Scientist: The binder covers an exposed strand edge and the neighboring helices and loops of a UspA domain-containing protein from Enterococcus.

The target sequence is: MSVKRFERILVAVDDSDDSEKAFEYAVMYAKQANGILGIATVMEINRLNVYQVLDVDVLTTEREKAARIAETYRQRAEMNGLTGVEVLLDEGEPGPVIVDDILPRFKGDFLVCGSKSNEKKGLFTIGSQAAYMAKNAPCSVMVVR

The starting minibinder is: MSKKVEVEEDGHKIKIELEDSGRLEIPIDDDIYVFLNKEDYGSMIPQDPAMKIVYELIERLLQ

Modelled complex:
């Protein structure tokens, strides 16, 4: 009986170094399965104060930043030989948005994310968003720091 | 309820947590933590040396 391979791999990325490592693993899994890579980026508008949220130029800048992060990773995935790479942009708290909204829409069967923790290496620490994804995702999860 | 299982290869020890559902919680080095559902055993890519140990454990538990 053949063993199932991850066919639709979702990687959650931002501008952190942990996202770089998570991306490399996600590309590896997608290549081996000849599967589809999804690149998820969540704009955290909750960190904006009320004046920033009402400022169209600030919101546009933040959306463009998230789109550039995702597009940079998509281009790198294509340079690694992947085709059909999907980009999934959304707003809100990354963990809940990825688990409750993006992952079901993408139909991901494997989730890869960074820990977003720069804490001491001798101490096991996973950031709260990564911990949420690990606990609540219906699929297997890899957290990379 | 979960159980902790210790796996050793070439003097390198990995402590794995196994949930009643069959979900594995696998700390790999200081850099990676894998939460692996039972239906995904054998789906992990063996190119990572640390993941080779996990695959060998899974093969022994399943066969």
């Amino acid at each position: 009986m053949s063993v199932k391979r991850f066919e639709r791999i979702l990687v959650a990325v931002d501008d952190s170094d942990d996202s770089e490592k998570a991306f490399e693993y996600a590309v590896m899994y997608a290549k081996q399965a000849n599967g589809i890579l999804g690149i998820a980026t969540v704009m955290e508008i909750n960190r904006l104060n009320v004046y920033q949220v009402l400022d169209v130029d600030v919101l546009t800048t933040e959306r463009e930043k998230a789109a550039r992060i995702a597009e940079t990773y998509r281009q790198r995935a294509e340079m690694n030989g992947l085709t059909g790479v999907e980009v999934l942009l959304d707003e809100g708290e990354p963990g809940p948005v990825i688990v409750d909204d993006i992952l079901p829409r993408f139909k991901g069967d494997f989730l890869v994310c960074g820990s977003k923790s720069n804490e001491k290496k001798g101490l096991f620490t996973i950031g709260s968003q990564a911990a949420y994804m690990a606990k609540n995702a219906p699929c297997s999860v890899m957290v990379v720091r | 309820m979960s159980k902790k299982v210790e796996v050793e290869e070439d003097g390198h020890k990995i402590k794995i947590e196994l949930e009643d559902s069959g979900r594995l919680e696998i700390p790999i080095d200081d850099d990676i933590y894998v939460f692996l559902n039972k239906e995904d055993y054998g789906s992990m890519i063996p190119q990572d040396p640390a993941m080779k140990i996990v695959y060998e454990l899974i093969e022994r538990l399943l066969q």

How do they meet?

Colleague: Binder residues 31 to 35 pair with the target strand running through V141 and V143, and the following binder loop reaches target F6, Y25 and Q32. All structures and binding effects here are computed, not measured. Each candidate is compared with its parent, the best design so far.

Scientist: Is the candidate with D to N at position 48 a poorer binder than the parent?

Colleague: No, it is predicted to bind better and becomes the parent. This loop residue loses its hydrogen bond to target Y25, while binder R23 gains one to the target's C139 backbone and binder I45 meets target F6 and F110. The benefit may be indirect.

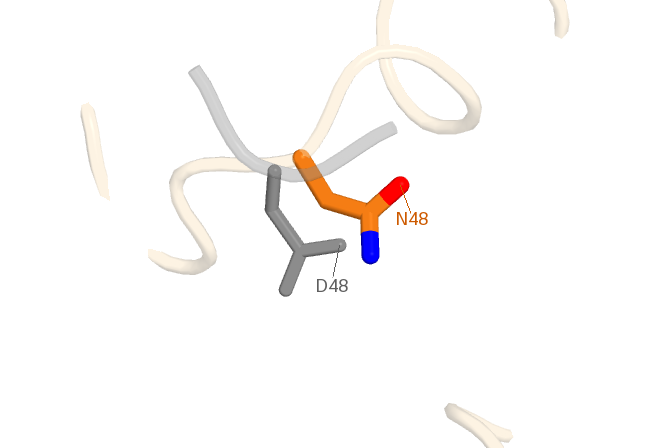
D to N at position 48, with the old binder overlaid on the new pose, old side chain gray and new orange; target residues, blue in close-ups, are too distant to appear. Only one of the repeated predictions is pictured each time, with dashes for its possible hydrogen bonds; a bond that most other predictions lack is treated as absent in the text.

Scientist: If the parent acquires Y to F at position 33, which way does binding move?

Colleague: Probably nowhere, by prediction, so the parent stays. Without its hydroxyl, this strand residue touches target F124 and keeps its backbone bond to target V143.

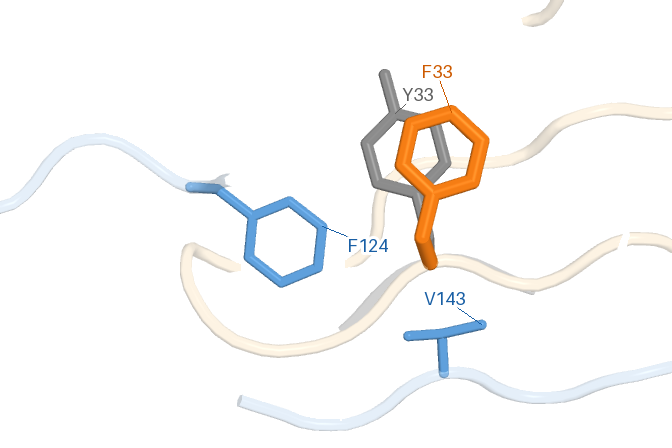
Y to F at position 33, with target F124 and V143.

Scientist: How would you rate L to Y at position 36?

Colleague: Harmful, the prediction suggests. Leucine on this strand only grazes target F6 and S140, whereas tyrosine rests against F6. The added contact doesn't explain the decline.

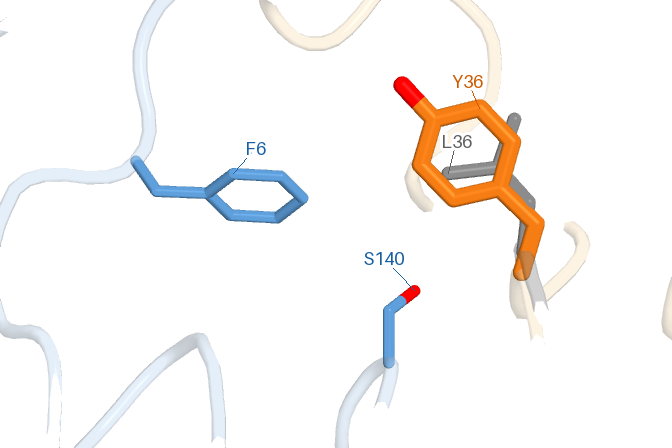
L to Y at position 36, with target F6 and S140.

Scientist: Does D to Y at position 40 make a poorer binder?

Colleague: Yes, it is predicted to. The loop aspartate forms a salt bridge with target K4 and a hydrogen bond with target S140. Tyrosine lies against target K4, R5 and F6 but makes neither bond, which probably accounts for the loss.

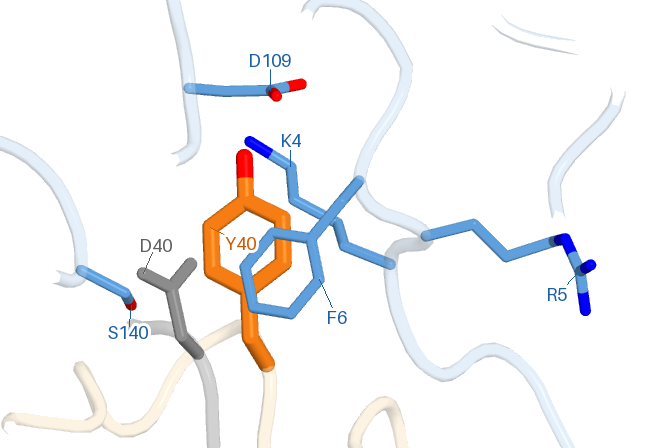
D to Y at position 40, with target K4, R5, F6 and S140.

Scientist: Suppose the parent takes I to Y at position 32. Where does binding go?

Colleague: Downward, in the prediction. Isoleucine sits on the pairing strand against target Y25 and M142. Tyrosine trades Y25 for target V144, and binder V34 loses M142, so the ring may fit this hydrophobic patch less well.

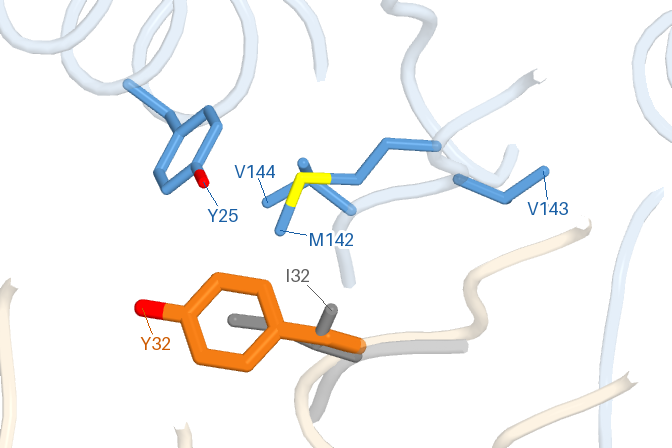
I to Y at position 32, with target Y25, M142 and V144.

Scientist: What is your rating of R to D at position 23?

Colleague: Likely harmful to predicted binding. From a neighboring strand, arginine donates hydrogen bonds to the target backbone at A134 and C139. Aspartate is short, cannot donate them, and makes no lasting contact.

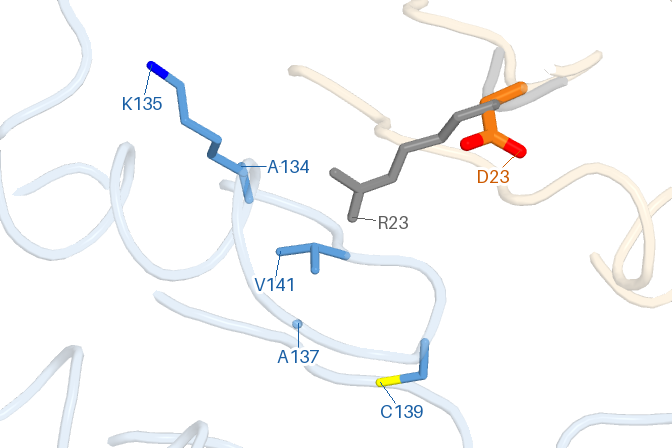
R to D at position 23, with target A134 and C139.

Scientist: Is the candidate with D to E at position 40 weaker than the parent?

Colleague: Yes, it is modelled as weaker. Glutamate keeps the charge and still bonds to target S140, but the salt bridge with target K4 goes. Side-chain length seems to matter too.

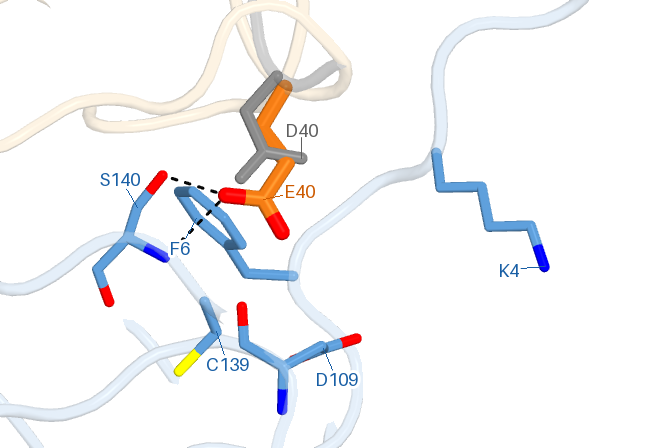
D to E at position 40, with target K4, F6 and S140.

Scientist: With F to D at position 35, which direction would binding take?

Colleague: Sharply downward, the prediction says. This strand phenylalanine covers target A134, V141 and V143, and with aspartate no reliable complex emerges. A charge probably suits that nonpolar surface badly.

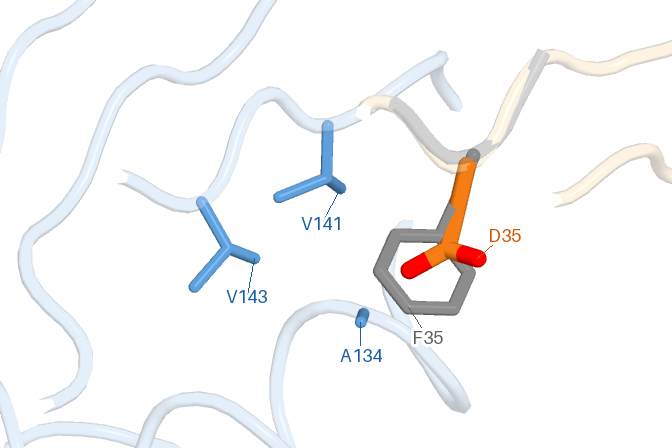
F to D at position 35, with target A134, V141 and V143.

Scientist: Rate D to W at position 40.

Colleague: Very harmful, as computed, with the binder's placement left uncertain. Tryptophan is bulky and cannot replace the salt bridge to target K4, which fits the other substitutions here.

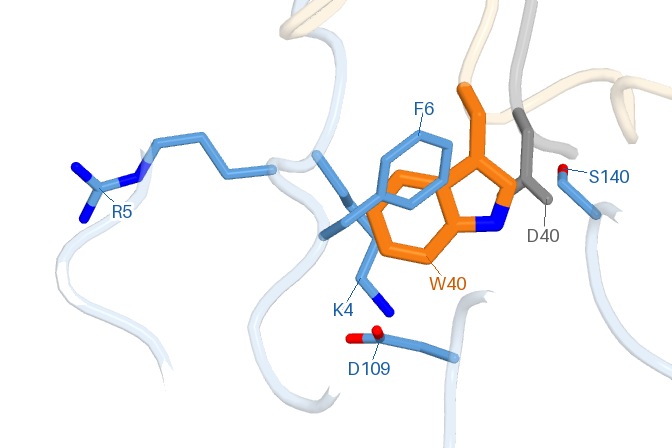
D to W at position 40, with target K4, F6 and S140.

Scientist: Take Y to F at position 33, G to S at 42, M to L at 44 and P to D at 49 together. A poorer binder?

Colleague: No, a better one by prediction, and the new parent. F33 touches target F124 and I126. In the loop, S42 hydrogen bonds to the target's K4 backbone, which glycine only brushed, and binder S43 does likewise. L44 shifts its light contacts toward target F6, Y29 and M142, while helix position 49 stays clear of the target. No single mutation can take the credit.

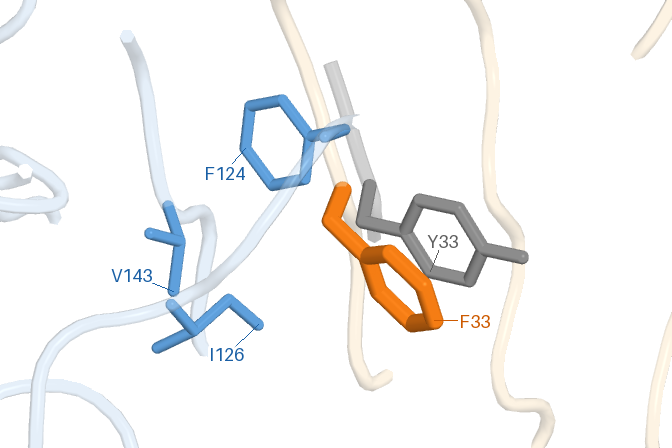
Y to F at position 33, with target F124, I126 and V143.

Scientist: If the parent gains V to I at position 5, how does binding respond?

Colleague: It is expected to rise, and this candidate becomes the parent. Neither residue, on the binder's first strand, holds a target contact, so the interface offers no explanation.

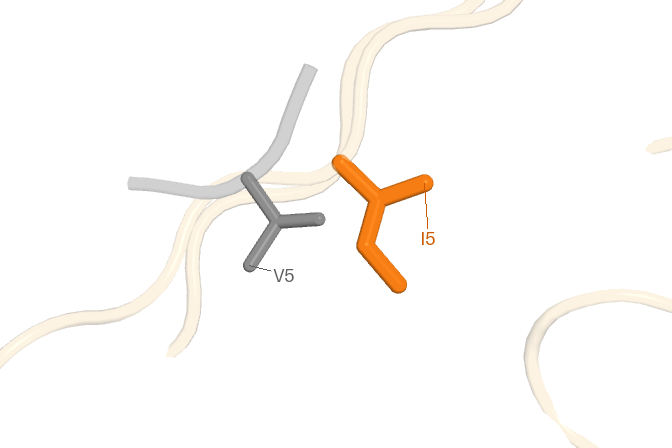
V to I at position 5, with no target residue close enough to draw.

Scientist: How does M to D at position 51 rate?

Colleague: Very harmful, in the prediction. This helix methionine lightly touches target Y25, Y29 and M142. Aspartate loses those contacts, and binder Q47 lets go of target Y29 and Q32. Methionine may support the loop from a nonpolar setting.

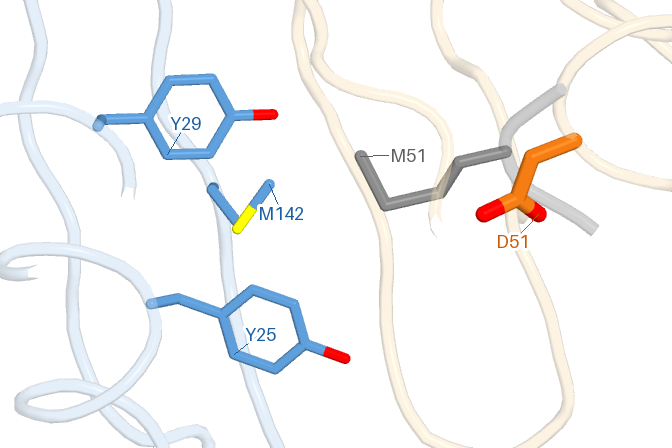
M to D at position 51, with target Y25, Y29 and M142.

Scientist: Does F to L at position 33 leave a poorer binder?

Colleague: No, an equivalent one by prediction, so phenylalanine stays. Leucine touches target I126 and keeps the backbone bond to target V143. A ring appears optional here.

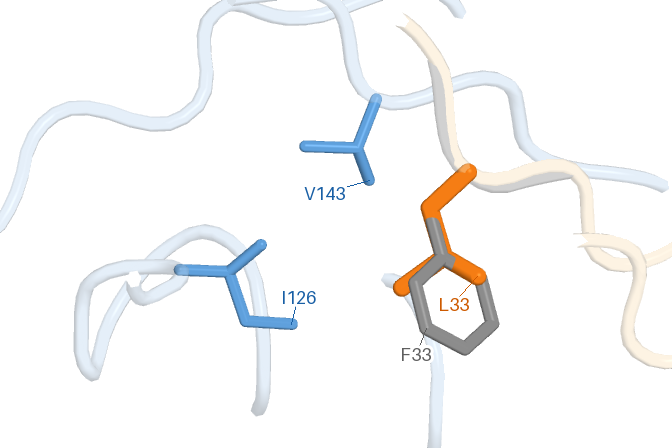
F to L at position 33, with target I126 and V143.

Scientist: Imagine Q to E at position 47. Which way does binding shift?

Colleague: Downward, as modelled. The loop glutamine lies against target Y25, M28 and Y29 and hydrogen bonds to target Q32. Glutamate keeps only M28, and binder N48 loses a bond it had regained with target Y25. A neutral amide seems the better fit.

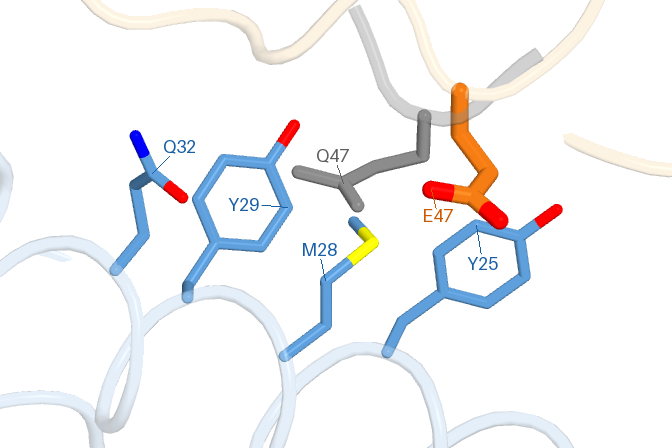
Q to E at position 47, with target Y25, M28, Y29 and Q32.

Scientist: Your rating for M to K at position 51?

Colleague: Very harmful to predicted binding. Lysine gives up methionine's light contacts, and binder I45 and Q47 lose interactions with target Y29. Both charges fare badly, suggesting a need for nonpolar character.

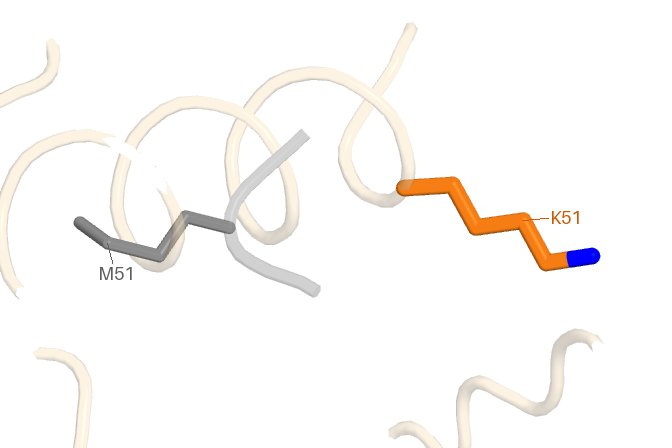
M to K at position 51, with the old binder overlaid on the new pose and no target residue in range.

Scientist: Is the candidate with L to I at position 44 a poorer binder?

Colleague: Yes, far poorer in the prediction. Leucine skims target F6, Y29 and M142. Isoleucine settles against Y29, and binder S42 loses its bond to the target's K4 backbone. Branching nearer the main chain may reshape the loop.

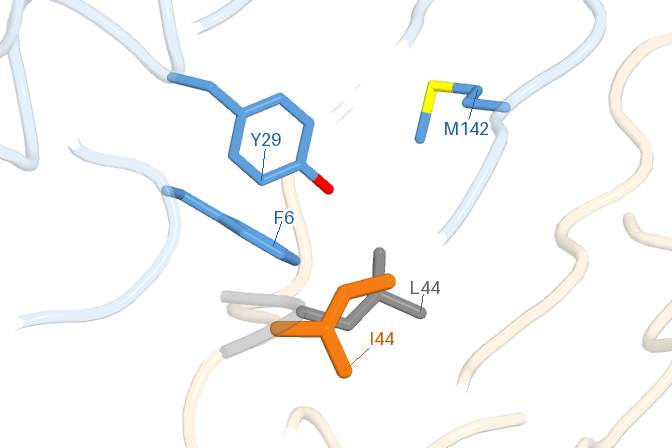
L to I at position 44, with target F6, Y29 and M142.

Scientist: Were the parent to acquire P to V at position 27, where would binding head?

Colleague: Upward, by prediction, making this the parent. Neither residue holds a target contact, though binder F33 now meets target R145. Valine generally suits strands better than proline, so the gain may come through the fold.

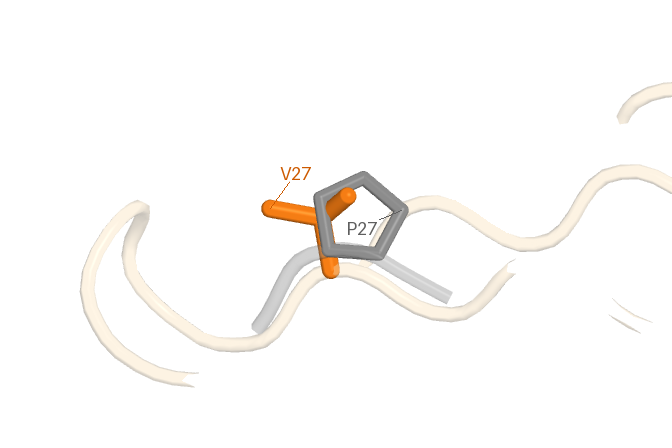
P to V at position 27, with no target residue close enough to draw.

Scientist: Rate L to Q at position 44.

Colleague: Very harmful, as computed. Glutamine leaves leucine's nonpolar surroundings for target V3, K4 and R5, while binder S42 and S43 lose their bonds to the target's K4 backbone. As with isoleucine, the loop's arrangement seems disturbed.

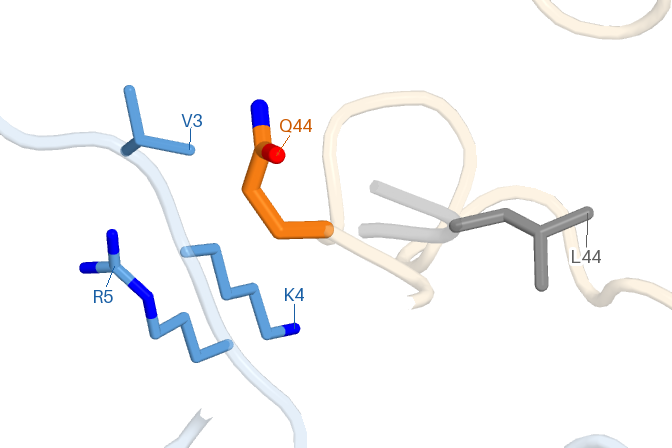
L to Q at position 44, with the old binder overlaid on the new pose, beside target V3, K4 and R5.

Scientist: Does I to M at position 32 give a poorer binder?

Colleague: Yes, it is predicted to. Methionine touches the same target Y25 and M142, so the contacts don't explain it. Since tyrosine also falls short, isoleucine's branched shape may matter.

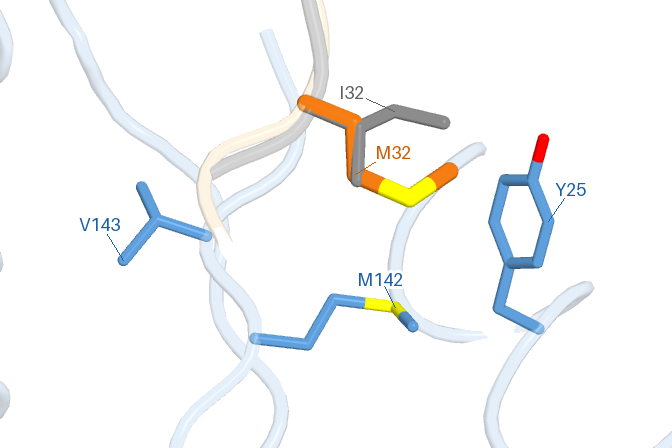
I to M at position 32, with target Y25 and M142.

Scientist: Which design comes out best?

Colleague: The one carrying I5, V27, F33, S42, L44, N48 and D49. It has a confidently modelled interface and is predicted to bind far better than the start.

Its sequence is: MSKKIEVEEDGHKIKIELEDSGRLEIVIDDDIFVFLNKEDYSSLIPQNDAMKIVYELIERLLQ

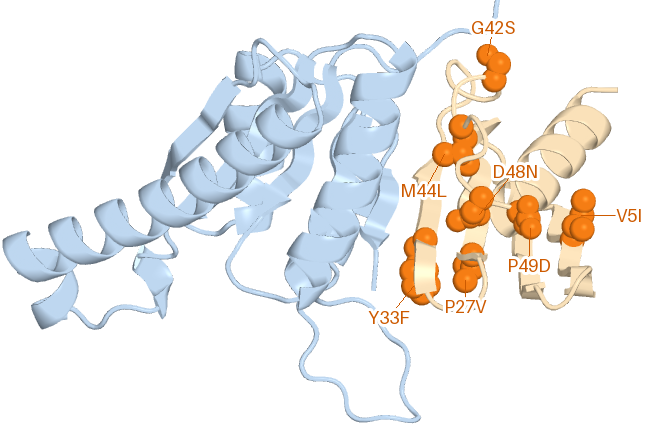
The final complex, target pale blue and binder pale orange, with side chains that differ from the start as orange spheres.

Scientist: So what does this target want from a binder?

Colleague: The predictions favor a strand paired with target V141, V143 and R145, carrying isoleucine at binder position 32 and phenylalanine at 35, while 33 accepts Y, F or L. Around it they favor binder R23 for bonding to the target backbone, a short acidic D40 for target K4 and S140, and a neutral Q47 for target Q32. Binder L44 and M51 appear important despite their light contacts, as do I5 and V27 away from the interface. The predictions argue against aspartate at 23 or 35, glutamate at 47, either charge at 51, tyrosine at 36, larger residues at 40, and even conservative swaps at 32 and 44.